Q: The target is the bacterial small ribosomal subunit protein uS15.

Target sequence: MHYNAEQKSKIILKFGFNNIKNTGITEVQVALLTQRINALKSHFNKHKQDHHSRRGLLHIVTRRRKLLKYLKKSSVLRYNNLIESLALRH

Starting minibinder: MSEEELDELISELTVEELEEVISILFPVAIRSFRSPDGDPAEIASLLRQVAKLVRAYAEKKREEQQ

A: All structures and outcomes here come from a computational model rather than measurement, and real binding may differ.

Q: What does S2D/S23D do to the starting design?

A: Predicted affinity rises, making this the best design so far. Neither serine has a steady partner, whereas Asp2, in the binder's opening loop, forms a salt bridge with target Arg55, and Asp23, on helix 2, forms one with target Arg89. Acids plausibly suit this basic surface, though their separate contributions are unknown. Both edits carry forward.

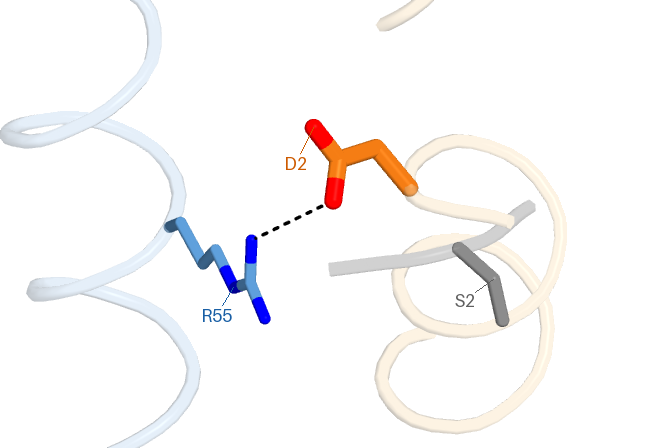
S2D beside target Arg55, with the old side chain gray, the new one orange and the target blue. Dashes in these pictures mark polar contacts in a single prediction; the text follows the consensus of the predictions, so the two can differ.

Q: How about E16F/R31E, both on helix 2?

A: The design comes out behind in the prediction. Phe16 lies against target Arg89 and His90, as the glutamate does. Replacing Arg31, however, trades hydrogen bonds to target Asn45 and the Phe44 backbone for contact with target Lys48, which may be the costlier change.

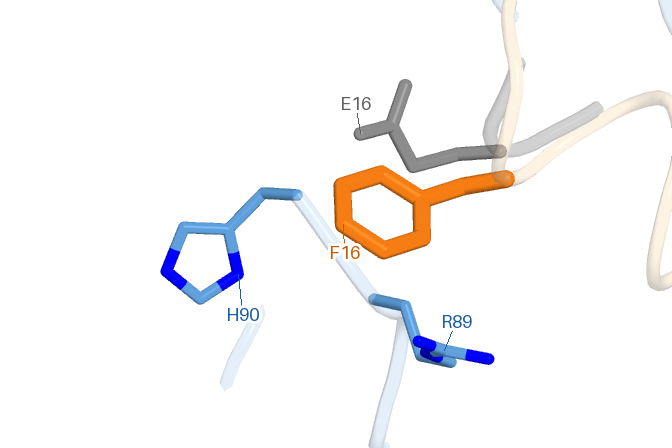
E16F with target Arg89 and His90.

Q: What happens with E12P/E17K/E19R/D23H?

A: Predicted affinity falls sharply, and the binder sits differently. Positions 17 and 23 lose their salt bridges to target Arg65 and Arg89, with Lys17 meeting target Gln35 instead. Position 12 loses a backbone hydrogen bond to Arg65. The added positive charge probably repels these arginines, and proline may disturb helix 1.

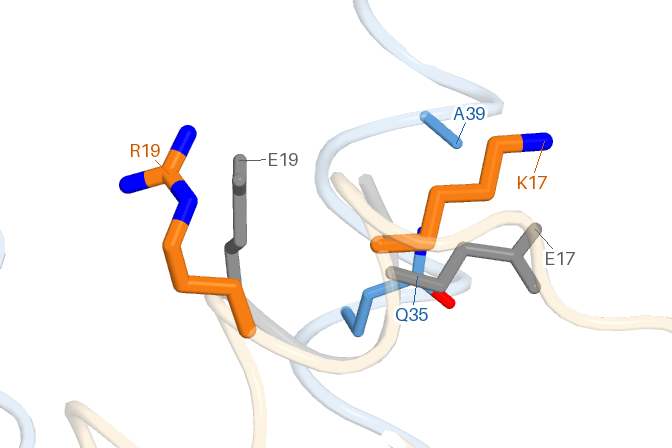
E17K and E19R with target Gln35 and Ala39, the old binder laid onto the new pose.

Q: And L9A/L25Y/L46V/Q49H, spread over all three helices?

A: It underperforms badly in silico. Tyr25 keeps the leucine's neighbours, target Phe44, Arg54 and Leu57. But the smaller Ala9 no longer reaches target His59, Val46 leaves target Gln49 and Arg54 for Lys48, and binder His49 lacks the glutamine's hydrogen bond to Arg54. Thinner packing could account for the drop.

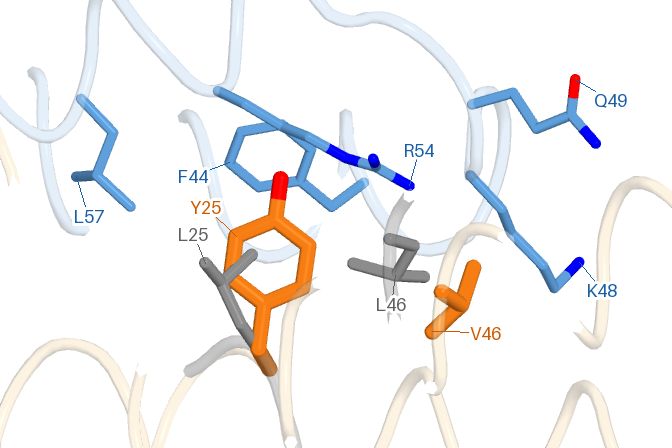
L25Y and L46V among target Phe44, Lys48, Gln49, Arg54 and Leu57.

Q: What comes of T14E/E17F/E20Y/I24Q?

A: This design lands far behind in the prediction, with no reliable placement on the target. It removes the helix 2 acids that pair with target Arg65 and Arg64, and makes position 24 polar where isoleucine nestles against target Lys41, Phe44 and Leu57. Either loss could matter.

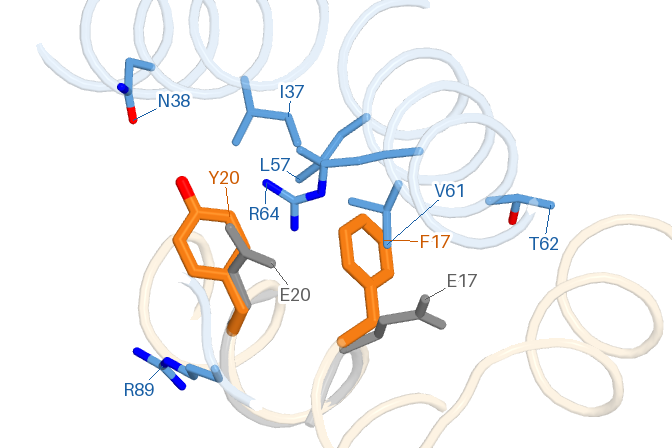
E17F and E20Y laid onto the earlier pose, near target Val61, Arg64 and Arg89.

Q: How does E5F/E20K/D37W/L46Q fare?

A: Predicted affinity falls steeply, and the binding arrangement is again uncertain. In the best design so far, Glu5 and Glu20 pair with target Arg55 and Arg64, while Leu46 rests against target Gln49 and Arg54. Removing those acids and putting lysine opposite an arginine likely spoils the charge match.

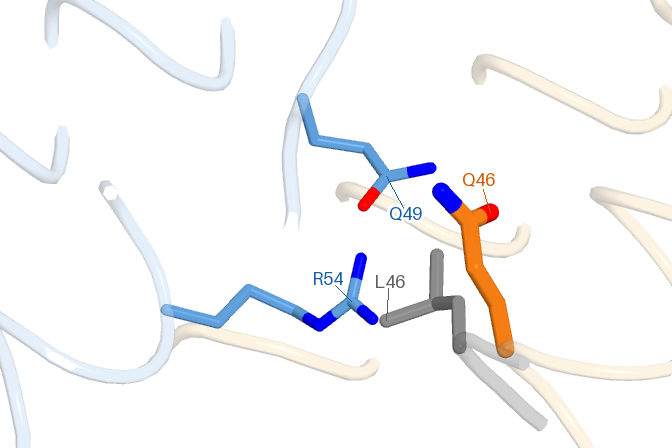
L46Q laid onto the earlier pose, beside target Gln49 and Arg54.

Q: What about D2S/D23S/R34K/L47R?

A: It comes out about level in the prediction and is not kept. Restoring the serines removes the salt bridges to target Arg55 and Arg89, while binder Met1 regains contact with Arg55. Positions 34 and 47 have no steady partner before or after. The contacts do not explain the tie, which cautions against treating either aspartate as essential.

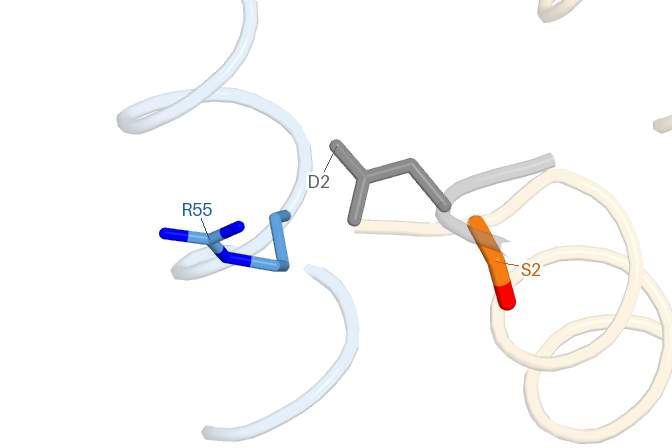
D2S next to target Arg55.

Q: Where does E12M/Q49L/V54I/A58R leave things?

A: Far behind in the prediction. Met12 preserves the backbone hydrogen bond to target Arg65, but binder positions 45 and 49 both stop hydrogen bonding to target Arg54. That may leave the arginine poorly satisfied. Binder Ile54 and Arg58 make no lasting target contact, although they could affect how helix 3 sits.

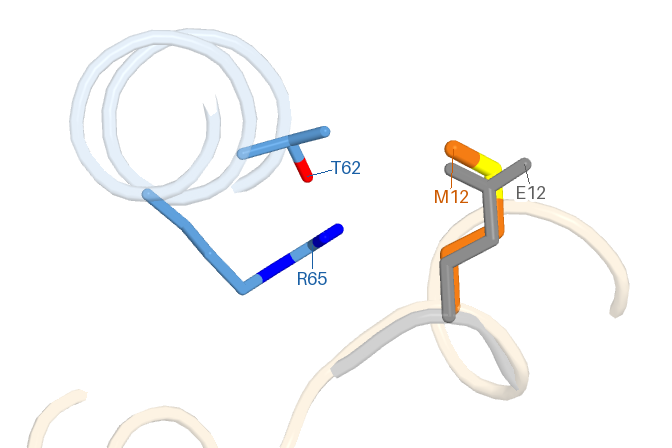
E12M with target Thr62 and Arg65.

Q: What is the effect of D2N/E12V/E19K/S45T?

A: The design underperforms by a wide margin in silico, and the binder shifts. Val12 meets target Tyr3 rather than Arg65, and Thr45 meets target Gly24 rather than Arg54. Helix 2 also loses contacts with target Val61 and Leu58. Removing three acids may weaken the attraction to the original, basic site.

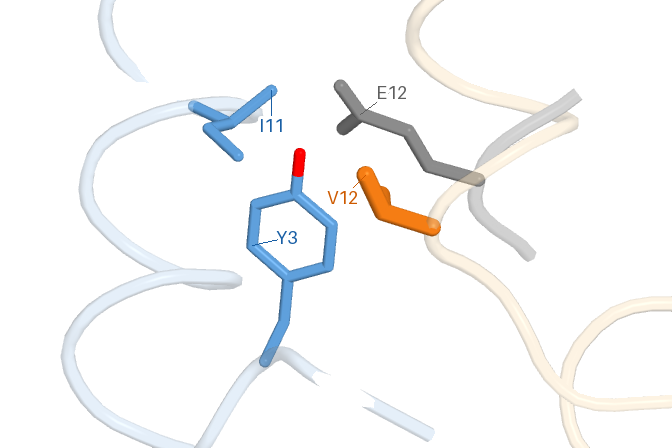
E12V with target Tyr3 and Ile11, the old binder laid onto the new pose.

Q: And E17D/V28A/L46T/Q49L?

A: This outperforms the best design so far in silico and takes its place, so all four edits carry forward. Asp17 retains the salt bridge to target Arg65. Ala28 stays against target Phe44 and gains a backbone hydrogen bond to target Gln49. On helix 3, Thr46 adds hydrogen bonds to target Gln49 and Arg54, while binder Leu49 lies against target Arg54 and Leu58. Binder Asp2 loses its salt bridge.

Q49L also appears in an earlier design that does poorly. Here Thr46 may take over the polar role at Arg54, leaving leucine to supply nonpolar contact, though no design isolates this.

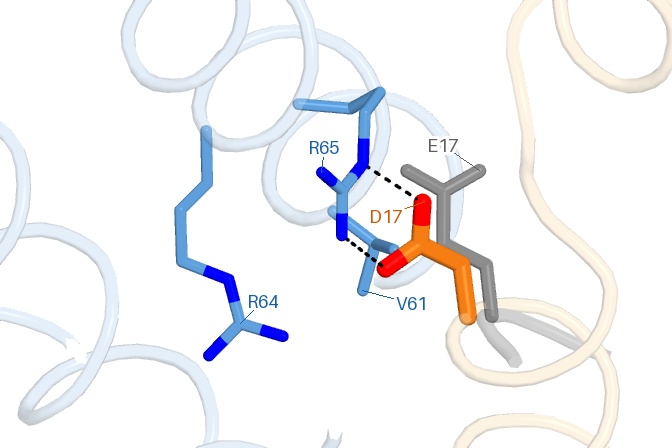
E17D among target Val61, Arg64 and Arg65.

Q: From there, what does E19W/D23T/R31H/T46D do?

A: Predicted affinity falls. Asp46 gains salt bridges to target Arg54 and Arg55, but positions 19 and 23 both let go of target Arg89, and His31 lacks the arginine's hydrogen bond to target Asn45. The losses along helix 2 seem to outweigh any gain on helix 3.

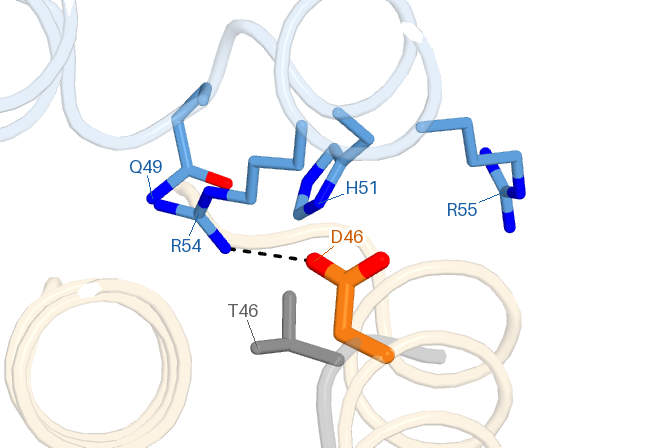
T46D with target Gln49, His51, Arg54 and Arg55.

Q: How about M1Q/E12K/E20S/R31F?

A: It comes out far behind in the prediction, without a trustworthy bound structure. The edits remove Glu12 and Glu20, which pair with target Lys69 and Arg64, along with Arg31, the partner of target Asn45. Lys12 would also face target lysines, so repulsion may add to the damage.

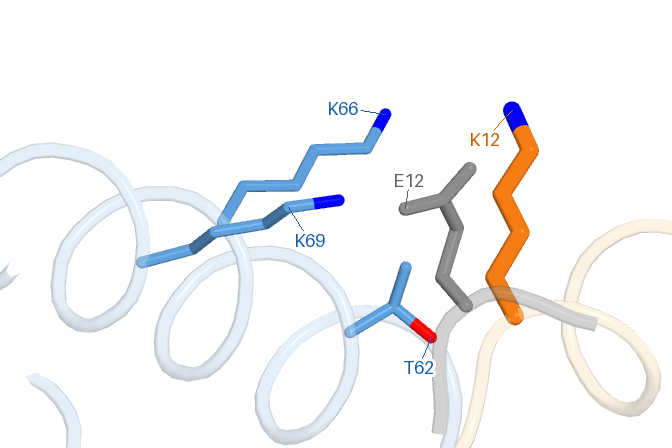
E12K near target Thr62, Lys66 and Lys69.

Q: What follows from E16L/V21K/E42D/L53A?

A: A large fall in predicted affinity, with the binder's position unresolved. Val21 touches target Val61, a nonpolar spot probably ill suited to lysine. Glu42 reaches target Arg54 and the His51 backbone, which a shorter aspartate might miss. Trimming binder Leu53, which only grazes target Leu58, could loosen the binder's own fold.

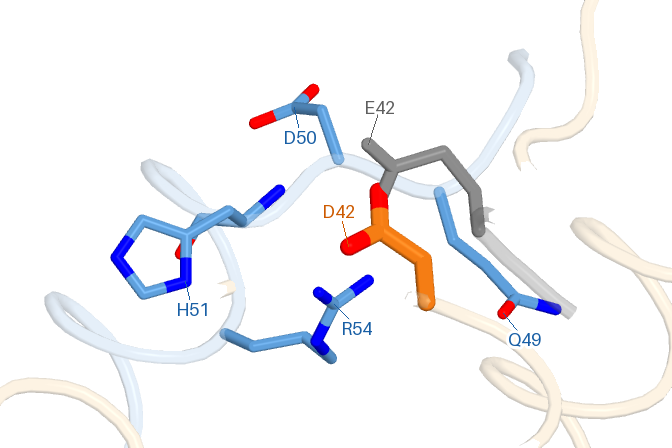
E42D laid onto the earlier pose, with target Gln49, Asp50, His51 and Arg54.

Q: And A29L/S32T, late in helix 2?

A: Predicted affinity hardly moves, and the edits are not kept. Both positions only brush target Gln49 before and after, so the added bulk apparently finds little to engage.

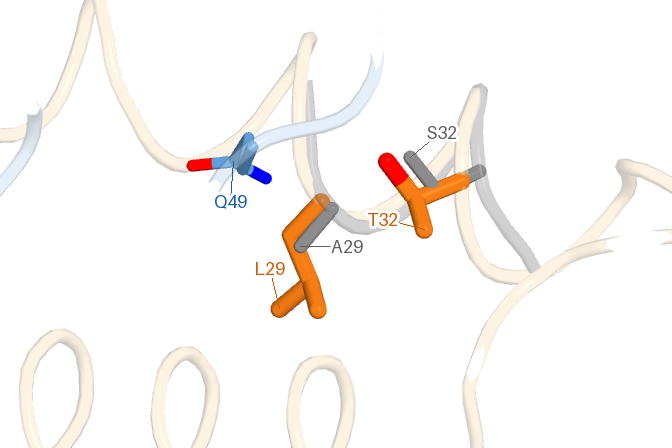
S32T and A29L beside target Gln49.

Q: How does E16T/D23E compare?

A: It performs about the same in silico, leaving the best design so far in place. Thr16 keeps contact with target Arg89 but not His90, and Glu23 preserves the salt bridge to Arg89. Either acid length seems acceptable at position 23.

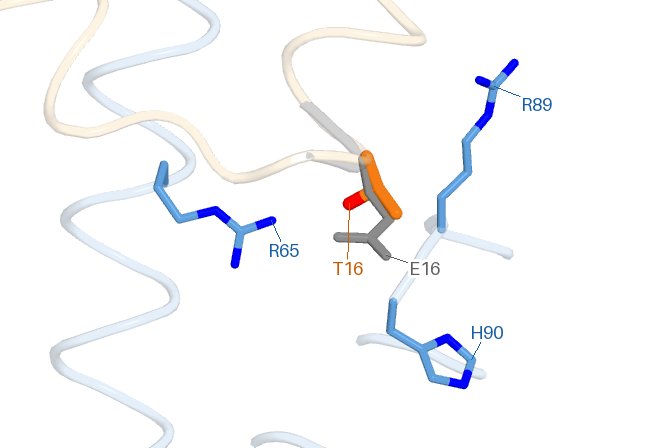
E16T with target Arg65, Arg89 and His90.

Q: What happens with E16D/D17N/E42I/S45T?

A: The design underperforms in silico. Neutral Asn17 and Ile42 give up salt bridges to target Arg65 and Arg54, and binder Asp23 loses its link to target Arg89. Thr45 gains a hydrogen bond to Arg54, but this apparently cannot replace the charge pairing.

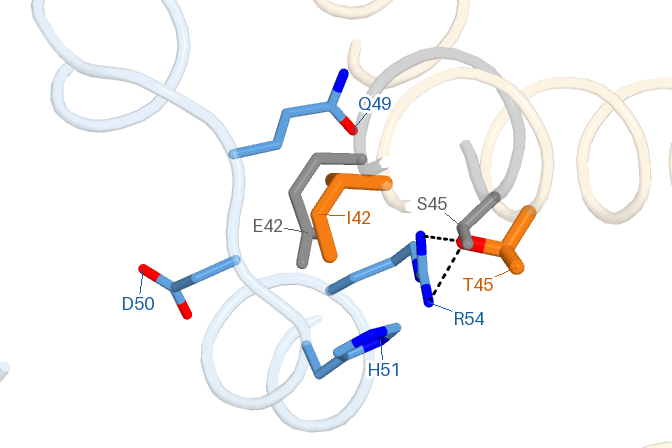
E42I and S45T near target Gln49, Asp50, His51 and Arg54.

Q: What about E16K/S45D?

A: The prediction is essentially a tie, and neither edit is retained. Lys16 lies against target Arg89 and His90 despite the charge reversal, while Asp45 turns a glancing contact with target Arg54 into a salt bridge. The effects may cancel, or both may be small.

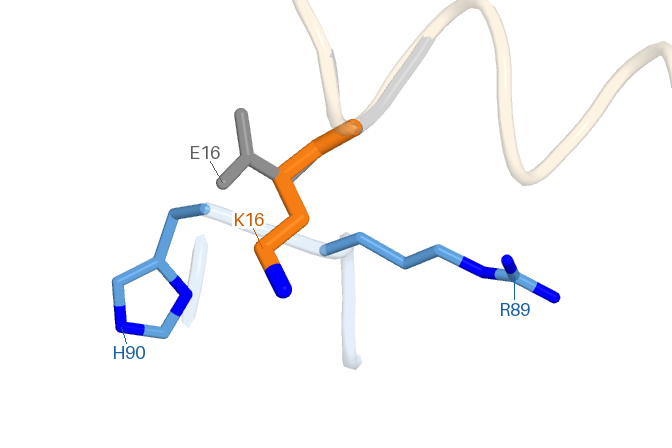
E16K beside target Arg89 and His90.

Q: And M1N/E12M/F33A/T46Q?

A: Predicted affinity stays about level, so these edits are not adopted. Asn1 loses contact with target Arg55, and Met12 stays against target Thr62 and Lys66 without the salt bridge to Lys69. Gln46 hydrogen bonds to target Gln49 but no longer to Arg54, and position 33 remains unengaged. A new salt bridge from binder Asp37 to target Lys48 may help compensate.

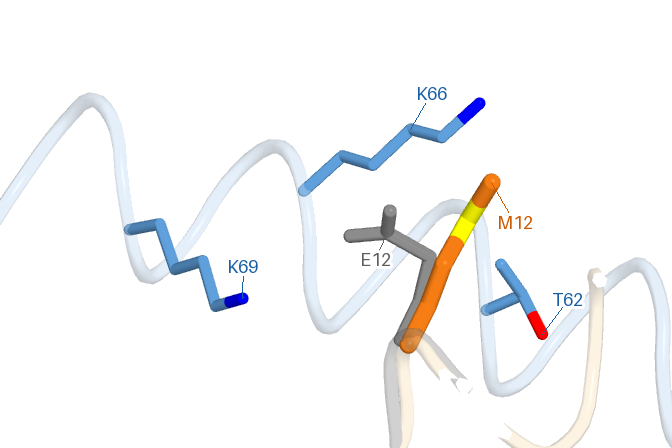
E12M with target Thr62, Lys66 and Lys69.

Q: Which design is best overall?

A: The one combining S2D/S23D with E17D/V28A/L46T/Q49L. It comes out ahead of the start in the prediction, with a confidently modelled interface.

Final sequence: MDEEELDELISELTVEDLEEVIDILFPAAIRSFRSPDGDPAEIASTLRLVAKLVRAYAEKKREEQQ

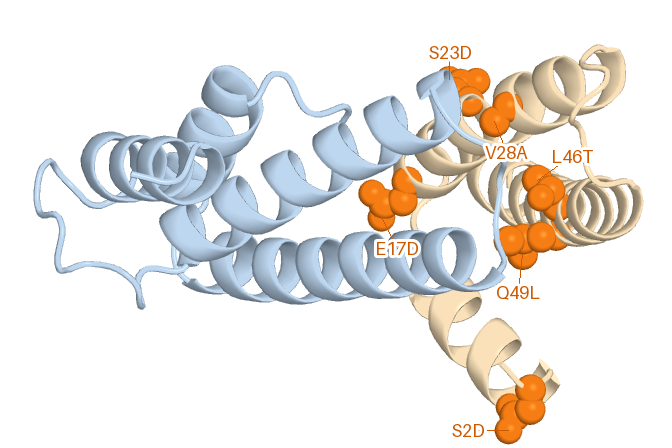
The final complex, with the target pale blue, the binder pale orange and side chains that differ from the start as orange spheres.

Q: What does this target want from a binder?

A: The predictions favor acids arranged around a nonpolar centre. On binder helix 2, Asp17 and Glu20 pair with target Arg65 and Arg64, and Glu19 and Asp23 with target Arg89. Binder Val21, Ile24, Leu25 and Ala28 cover the patch formed by target Val61, Leu57 and Phe44, while binder Arg31 hydrogen bonds to target Asn45. Helix 1 adds Leu9 against target His59 and Thr62.

On helix 3, the favored arrangement surrounds target Arg54 with an acid at binder position 42, a hydrogen bonding side chain at 46 and leucine at 49. Binder positions 16, 29, 32 and 33 appear more tolerant.

The predictions disfavor stripping several acids from the main interface, placing positive charge at 17, 19 or 20, making 21 or 24 polar, and replacing Arg31. Because the edits all come in groups, these preferences for single positions remain inferences.